# Shaping a minibinder against a YgiT-type zinc finger protein

An arginine sits on a helix of the YgiT-type zinc finger protein from the Terrabacteria group, offering a binder both a positive charge and a long stem to lean against. Nearby lie aromatic side chains, several acidic residues and a cysteine-bearing loop. Our starting design for this site is a helical minibinder of 89 residues. All structures and binding outcomes here are computed, not measured.

The target sequence: MFSCTVCLADESREELVEEVFRADGKYVLVKDIPAQVCARCGEESFSAKTAESVRVMVNEQGTSDASISPDIFTFVPTD

The starting binder: NLKIINESFDFTEEMIRKMYASGEGVSEEQFQRALQELADYRRAVESGEKSLEEGIEYLKIMFKLNKYFISKYGLDRERFLELNRALNQ

The two are predicted to dock like this:
Amino acid sequence: MFSCTVCLADESREELVEEVFRADGKYVLVKDIPAQVCARCGEESFSAKTAESVRVMVNEQGTSDASISPDIFTFVPTD
Amino acid sequence: NLKIINESFDFTEEMIRKMYASGEGVSEEQFQRALQELADYRRAVESGEKSLEEGIEYLKIMFKLNKYFISKYGLDRERFLELNRALNQ
């Protein structure tokens, strides 16, 4: 029985999602995460098993498949 | 804000304990490791080994991963949203 934590909608769709986490000053990309996505607001929710797997990958220094070096931009207002 | 960080650590512990009590496929070993990680992070922030900013980053991850349990297991949704908003500022 799905209930969105953010908007309380009761419908979701199952998707594989991609998330970027910032941990200890580094960016960690996790691809293909099984999620329930709120049909109303798009908020992503994860099962207990999925949440635990991601916690380990992001916080316990798992072995990654690859690494990337993103470009960093600082917002500059237009005069 | 140290108060928001302390309350968020407390709420995260509550979420982890509810996740385990649900029997939803998390083993006792995984539960104990998750609790230990939380305690180590909290201690590291309290001691200054990790900055408040690093603690906020960690808490944001944990809130994002575990919010499903708020609605499913009767945790305080409005409290979660209040803390989550504060962490994201």
């Amino acid at each position: 029985m799905f209930s969105c934590t953010v908007c309380l909608a009761d419908e979701s769709r199952e998707e594989l999602v991609e998330e970027v986490f910032r941990a200890d000053g580094k960016y960690v990309l996790v691809k293909d995460i099984p999620a329930q996505v709120c049909a109303r607001c798009g908020e992503e929710s994860f099962s207990a098993k999925t949440a635990e797997s991601v916690r380990v990958m992001v916080n316990e220094q798992g072995t990654s498949d690859a690494s990337i070096s993103p470009d960093i931009f600082t917002f500059v207002p237009t005069d | 804000n140290l108060k928001i960080i302390n309350e968020s650590f407390d709420f995260t512990e509550e979420m982890i304990r509810k996740m385990y009590a649900s029997g939803e496929g998390v083993s006792e070993e995984q539960f104990q490791r998750a609790l230990q990680e939380l305690a180590d992070y909290r201690r590291a922030v309290e001691s200054g080994e990790k900055s408040l900013e690093e603690g906020i980053e960690y808490l944001k991850i944990m809130f994002k991963l575990n919010k499903y349990f708020i609605s499913k297991y009767g945790l305080d949704r409005e409290r979660f949203l209040e803390l989550n908003r504060a962490l994201n500022q």

Each round makes replacements in the binder and compares the result with the parent sequence, the best design up to that point.

## 1. Positions 58 and 81

How do Tyr58Gln and Leu81Gln change binding? They are predicted to erode it severely. In the parent sequence, Tyr58 rests against target Asn59 and Leu81 against target Val6. With glutamine at both, no reliable complex emerges. A polar amide is a plausible mismatch for valine, but either replacement could be responsible, and neither is kept.

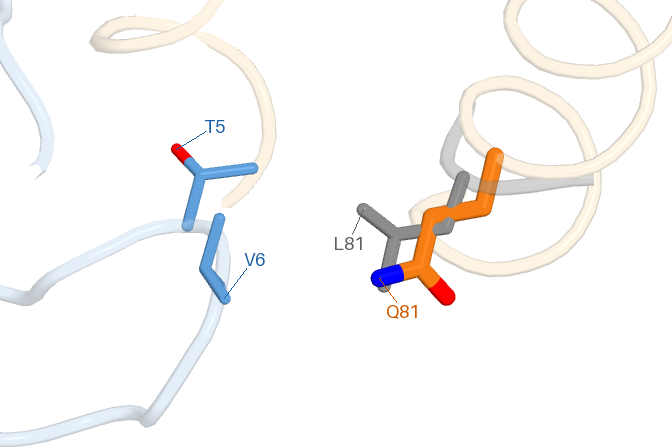
Leu81Gln near target Thr5 and Val6, with the old side chain gray, the new one orange and target residues blue. Only one of the repeated predictions is pictured each time, with dashes for its possible hydrogen bonds; the text follows the consensus of the predictions, so the two can differ.

## 2. Positions 65 and 68

After Leu65Tyr and Tyr68Arg, how well does the binder bind? Probably far less well, as the prediction finds no convincing pose. Leu65 normally nestles among target Phe21, Phe46, Ala51, Val54 and Arg55, while Tyr68 leans on target Phe46. Added bulk or charge could disrupt this largely oily patch. Both replacements are dropped.

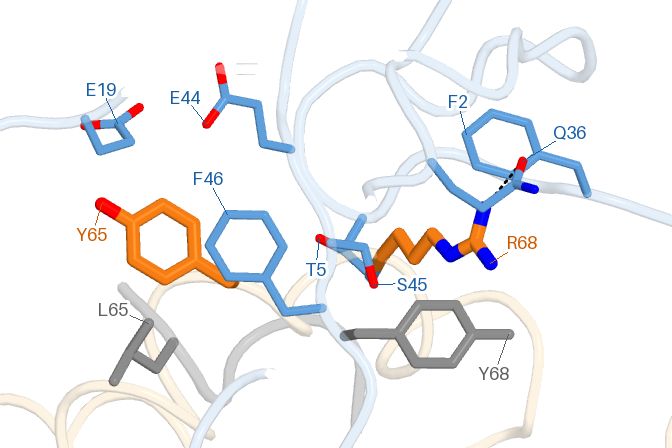
Leu65Tyr and Tyr68Arg, with target residues including Glu19, Ser45 and Phe46.

## 3. Positions 33 and 68

Do Arg33Asn and Tyr68Gln make the binder stick better? No, predicted binding stays roughly where it was. Position 33 gives up its salt bridge to target Glu60 and only grazes target Arg55. Gln68 trades packing against target Phe46 for a hydrogen bond to its backbone. Neither original side chain seems indispensable, and the parent sequence stands.

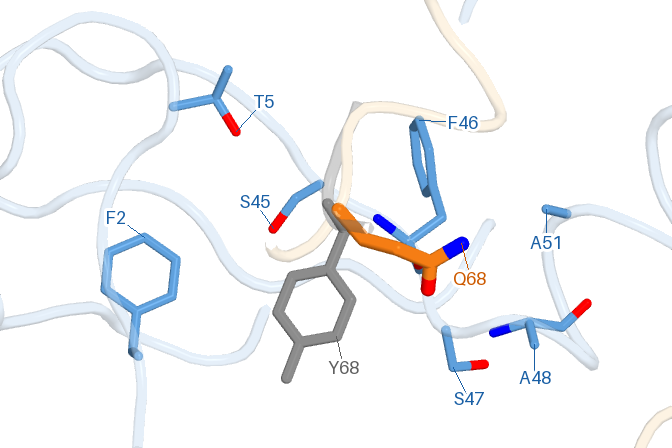
Tyr68Gln beside target Phe2, Ser45 and Phe46.

## 4. Positions 58 and 69

What do Tyr58Asn and Phe69Tyr do to binding? They weaken it in the model. Tyr69 gains packing and a backbone hydrogen bond at target Ala48, and binder Ser71 picks up target Thr5. However, the shorter Asn58 loses target Asn59, and binder Glu37 loses its packing on target Arg55 and its hold on Asn59. The losses may outweigh the gains, and the pair is discarded.

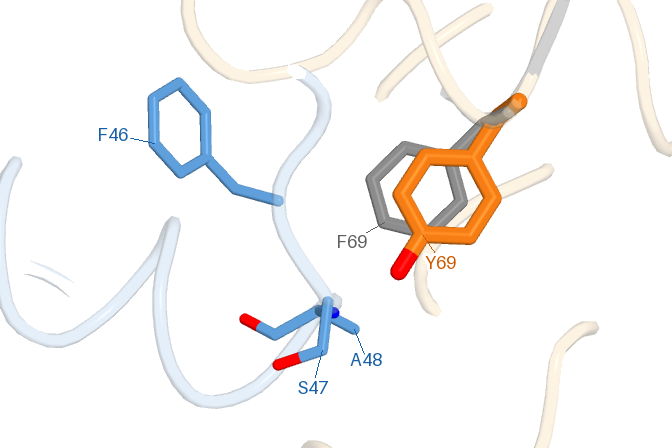
Phe69Tyr next to target Phe46, Ser47 and Ala48.

## 5. Position 57

How well does the binder bind with Glu57Asp? Probably better than before, by the prediction. Aspartate keeps the packing and salt bridge with target Arg22, while giving up a hydrogen bond to the backbone of target Asp24. Binder Glu53 now pairs with Arg22 too, so the shorter side chain may let both acids share the arginine. Asp57 joins the parent sequence.

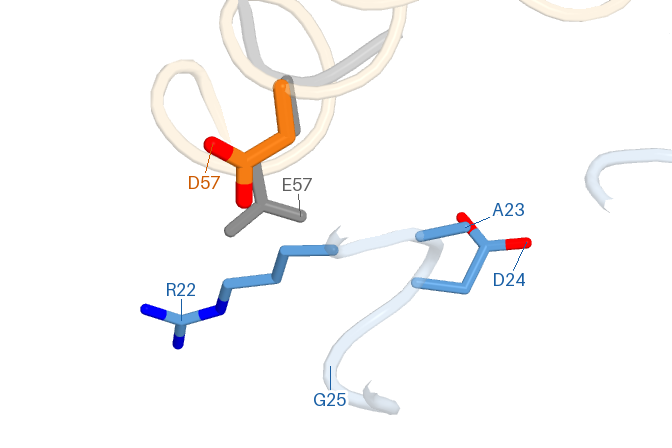
Glu57Asp beside target Arg22, Ala23 and Asp24.

## 6. Position 65

Does Leu65Tyr alone improve the grip? No, predicted binding is far worse, with no dependable pose. The pocket formed by target Phe21, Phe46, Val54 and Arg55 apparently accommodates leucine but not a larger ring with a polar tip. This replacement could by itself account for round 2, and Leu65 stays.

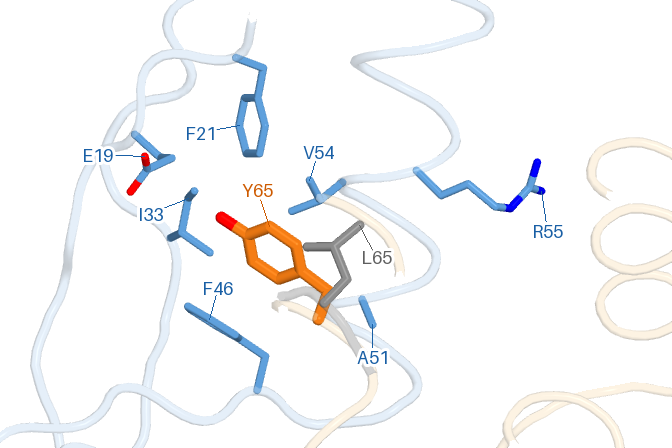
Leu65Tyr among target Phe21, Phe46, Val54 and Arg55.

## 7. Positions 37 and 54

How do Glu37Asp and Glu54Asp affect binding? They are expected to leave it about as is. Asp37 keeps the salt bridge to target Arg55, but no longer packs on it or reaches target Asn59. Positions 37 and 54 still face like charges, target Glu60 and Asp24 respectively. With the charge pattern preserved, little seems to change, and the pair is not adopted.

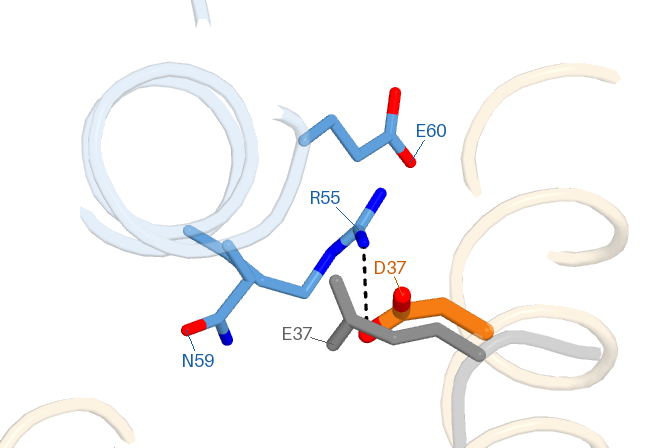
Glu37Asp near target Arg55, Asn59 and Glu60.

## 8. Positions 37 and 65

After Glu37Gln and Leu65Ala, how does binding fare? Probably much worse, since no credible complex is predicted. Glutamine lacks the charge to form a salt bridge with target Arg55, and alanine would leave the leucine's pocket mostly empty. Either loss could matter, and both replacements are rejected.

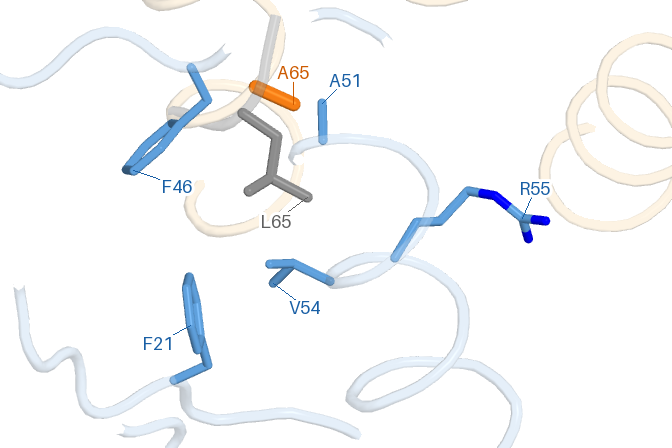
Leu65Ala, laid onto the earlier design's pose, among target Phe21, Phe46, Val54 and Arg55.

## 9. Positions 37 and 70

Do Glu37Asp and Ile70Val help the binder stick? Yes, they improve predicted binding. Asp37 again keeps the salt bridge to target Arg55 and lets go of Asn59. Val70 packs on target Thr5 as isoleucine did, and neighboring binder Ser71 gains packing and hydrogen bonds with that threonine. The smaller valine may let the target loop settle closer, though it is not tested alone. Both replacements enter the parent sequence.

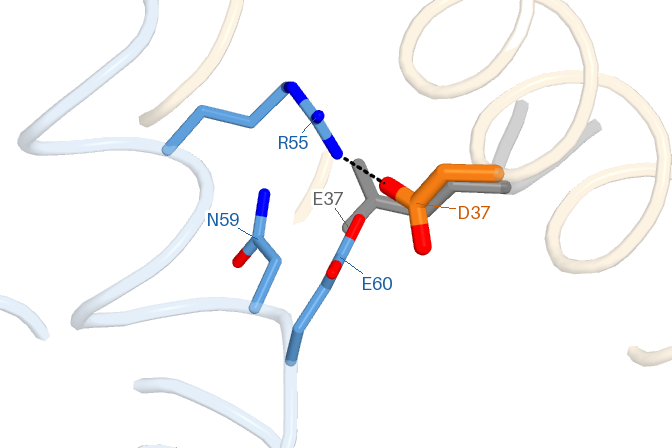
Glu37Asp facing target Arg55, Asn59 and Glu60.

## 10. Position 53

What effect does Glu53Gly have? It leaves modelled binding essentially unchanged. Glycine removes the salt bridge from position 53 to target Arg22, perhaps harmlessly because binder Asp57 also serves that arginine. This casts doubt on the extra bridge as the reason for round 5's gain. Glu53 is retained.

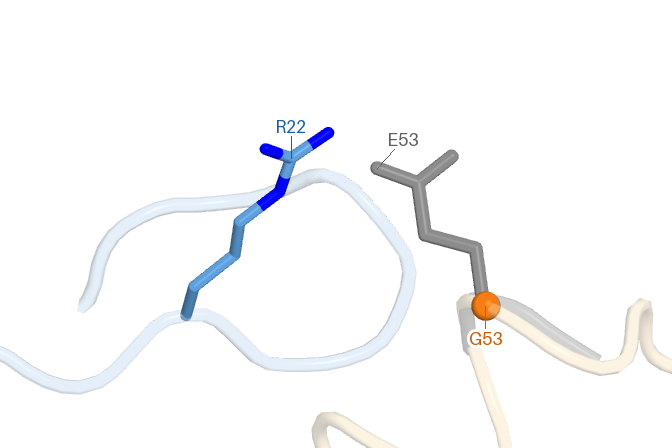
Glu53Gly beside target Arg22.

## 11. Positions 37 and 58

How well does the binder bind after Asp37Glu and Tyr58Trp? Probably about as well as before, the model suggests. Glu37 recovers its packing on target Arg55 and Asn59 and its hydrogen bond to the latter, while Trp58 only brushes Asn59. These effects may cancel, or the acid's length may matter little. The parent sequence is unchanged.

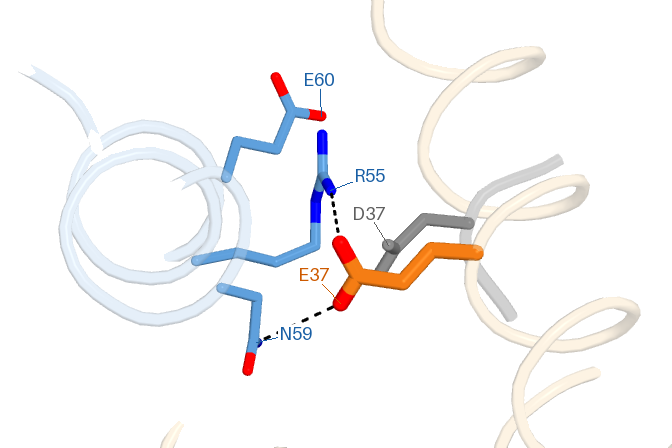
Asp37Glu with target Arg55, Asn59 and Glu60.

## 12. Position 64

Does Lys64Glu tighten binding? No, the computed result is about the same. The salt bridge to target Glu19 disappears, the new acid sits near target Glu43 and Glu44, and binder Ala34 slips off target Arg55. These unfavorable-looking contacts do not explain the neutral outcome. Lys64 remains.

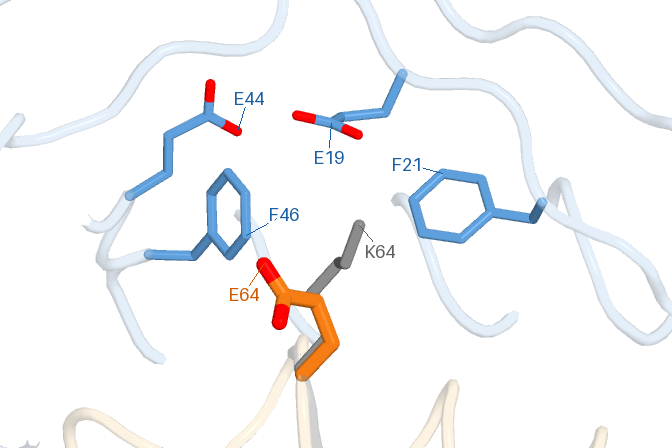
Lys64Glu near target Glu19, Phe21, Glu44 and Phe46.

## 13. Positions 71 and 77

How do Ser71Arg and Arg77Asn alter binding? They sharply erode it in the prediction. Arg71 packs on target Thr5 and Leu8 but loses serine's hydrogen bonds to target Ser3 and Thr5. Asn77 still bonds to the Thr5 backbone, yet no longer reaches Val6 or Leu8. Binder Val70 and Leu81 also lose contact, suggesting that the hold on this whole loop loosens. Neither replacement is kept.

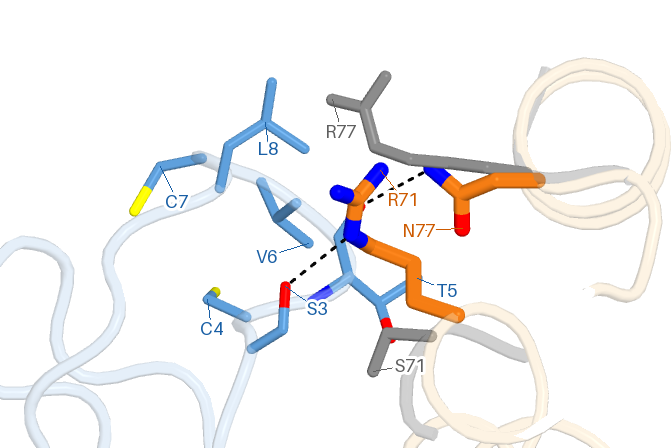
Ser71Arg and Arg77Asn along the target loop from Ser3 to Leu8.

## 14. Position 77

With Arg77Glu alone, how well does the binder bind? Probably far less well, according to the model. Arginine hydrogen-bonds to the backbone of target Thr5 and Val6 and lies against Leu8, whereas glutamate makes no lasting contact. Binder Lys67 and Val70 lose their Thr5 contacts too. The loop seems to need a long hydrogen-bond donor here, which would also fit the asparagine result. Arg77 stays.

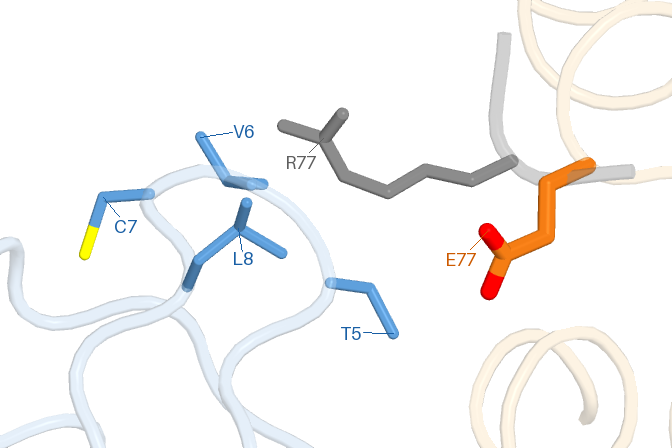
Arg77Glu opposite target Thr5, Val6, Cys7 and Leu8.

## 15. Positions 68 and 69

Do Tyr68Ile and Phe69Val strengthen the interaction? No, predicted binding holds roughly steady. In the current parent sequence, Tyr68 packs on target Phe2 and Ser45, and isoleucine does likewise. Val69 loses phenylalanine's contact with target Ala48, and binder Ser71 drops its backbone hydrogen bond to target Thr5. Neither ring appears essential, but the pair is not carried forward.

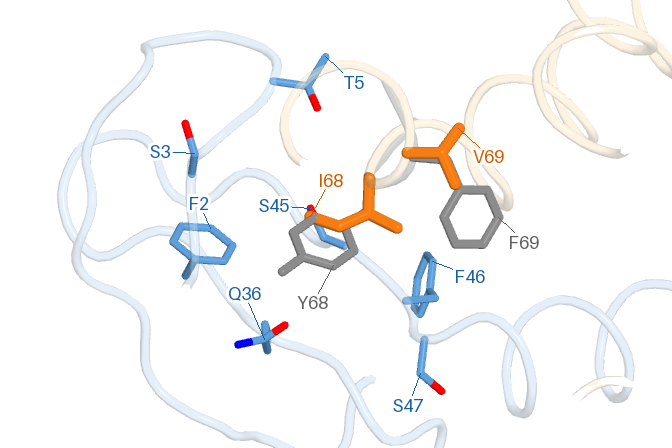
Tyr68Ile and Phe69Val near target Phe2, Ser45 and Phe46.

## 16. Position 62

What does Met62Ala do to binding? It is predicted to leave it much as it is. Methionine lies against target Arg55, which alanine does not reach. Binder Ala34, Asp37 and Leu65 also engage that arginine, which may make Met62 redundant. The parent sequence keeps its methionine.

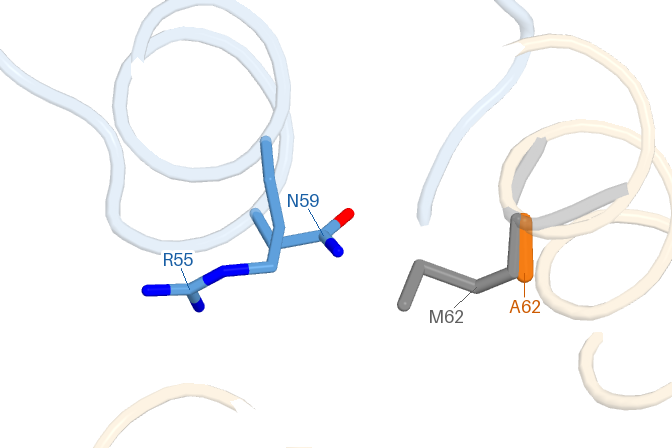
Met62Ala near target Arg55 and Asn59.

## 17. Positions 61 and 64

After Ile61Trp and Lys64Arg, how well does the binder hold on? Probably about as well as before, in the model. Trp61 keeps target Phe21 and exchanges Ala23 for Arg55, Val58 and Asn59, while binder Tyr58 loses Asn59. Arg64 trades the bridge to target Glu19 for packing on Phe21 and a hydrogen bond to the Val20 backbone. The contacts seem merely redistributed, and neither replacement is adopted.

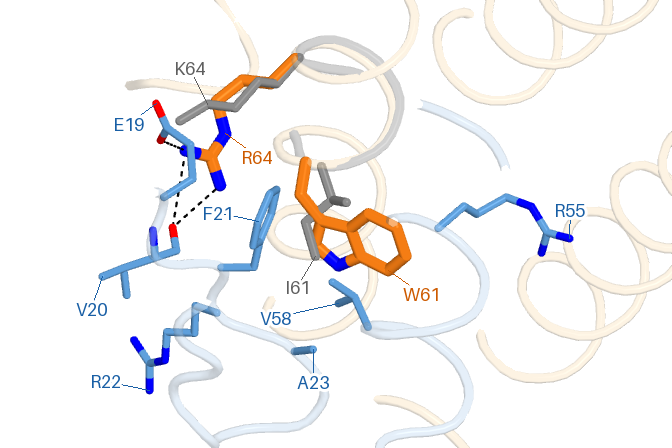
Ile61Trp and Lys64Arg around target Glu19, Val20, Phe21, Arg55 and Val58.

## 18. Position 61

Does Ile61Val make the binder stick better? No, expected binding is little changed. Valine loses target Ala23 but keeps Phe21, against which binder Lys64 now packs as well. Isoleucine, tryptophan and valine all touch that ring, so hydrophobic contact may matter more than size. Ile61 stays.

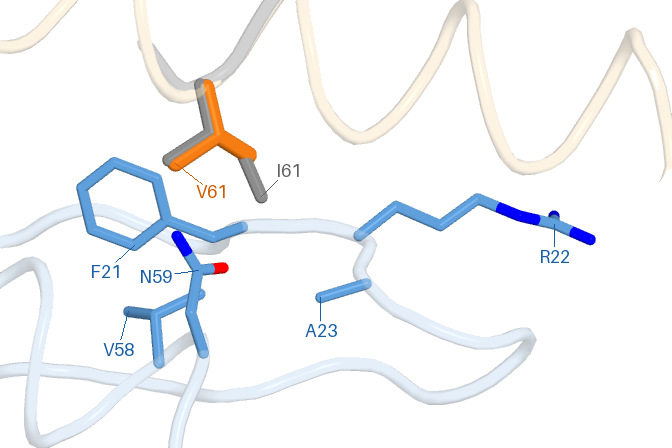
Ile61Val beside target Phe21, Ala23 and Val58.

## 19. Positions 34 and 68

How do Ala34Asp and Tyr68Phe change binding? They are predicted to weaken it greatly. Phe68 preserves the packing on target Phe2 and Ser45. Asp34 replaces alanine's packing on target Arg55 with a salt bridge, but lands near the negative target Glu52, and binder Val26 loses target Ala48. Given the earlier tolerance at position 68, the new acid is the likelier cause, though it is not isolated. Both are discarded.

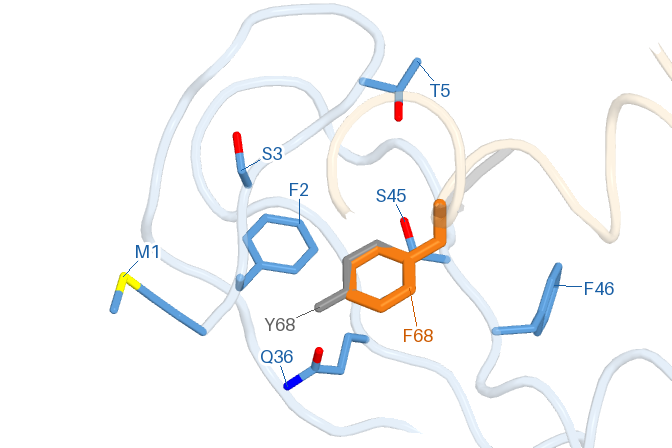
Tyr68Phe near target Phe2, Ser45 and Phe46.

## What this target wants

The best design comes from round 9 and carries Glu37Asp, Glu57Asp and Ile70Val. It is predicted to bind far better than the starting binder, with a confidently modelled interface.

Its sequence: NLKIINESFDFTEEMIRKMYASGEGVSEEQFQRALQDLADYRRAVESGEKSLEEGIDYLKIMFKLNKYFVSKYGLDRERFLELNRALNQ

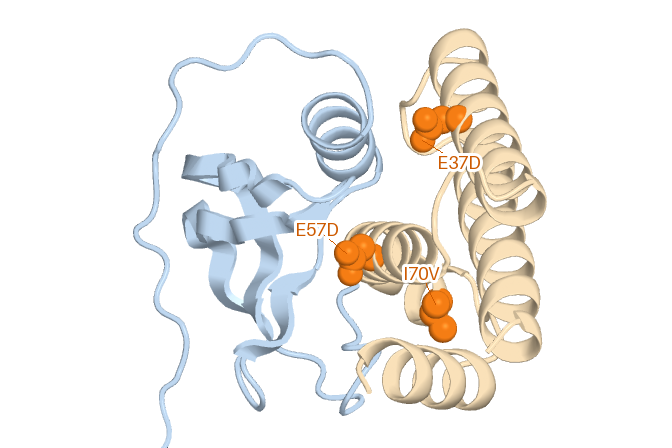
The final complex, with the target pale blue, the binder pale orange and side chains that differ from the start as orange spheres.

The predictions favor leucine at binder position 65, filling the pocket of target Phe21, Phe46, Val54 and Arg55, and arginine at 77, bonding to the backbone of target Thr5 and Val6. Along that same loop they favor compact Val70 and Ser71 with a hydrophobic Leu81, although each is only changed in a pair. The target's arginines are best met with acids: aspartate at 57 for Arg22, and either aspartate or glutamate at 37 for Arg55.

Binder positions 33, 53, 61, 62, 64 and 68 look more forgiving, with 61 suited to hydrophobic side chains of various sizes. The clearest things to avoid are tyrosine at 65 and glutamate at 77. Paired replacements also caution against alanine at 65, an acid at 34 near target Glu52, and swapping the ring at 58 for a small polar amide.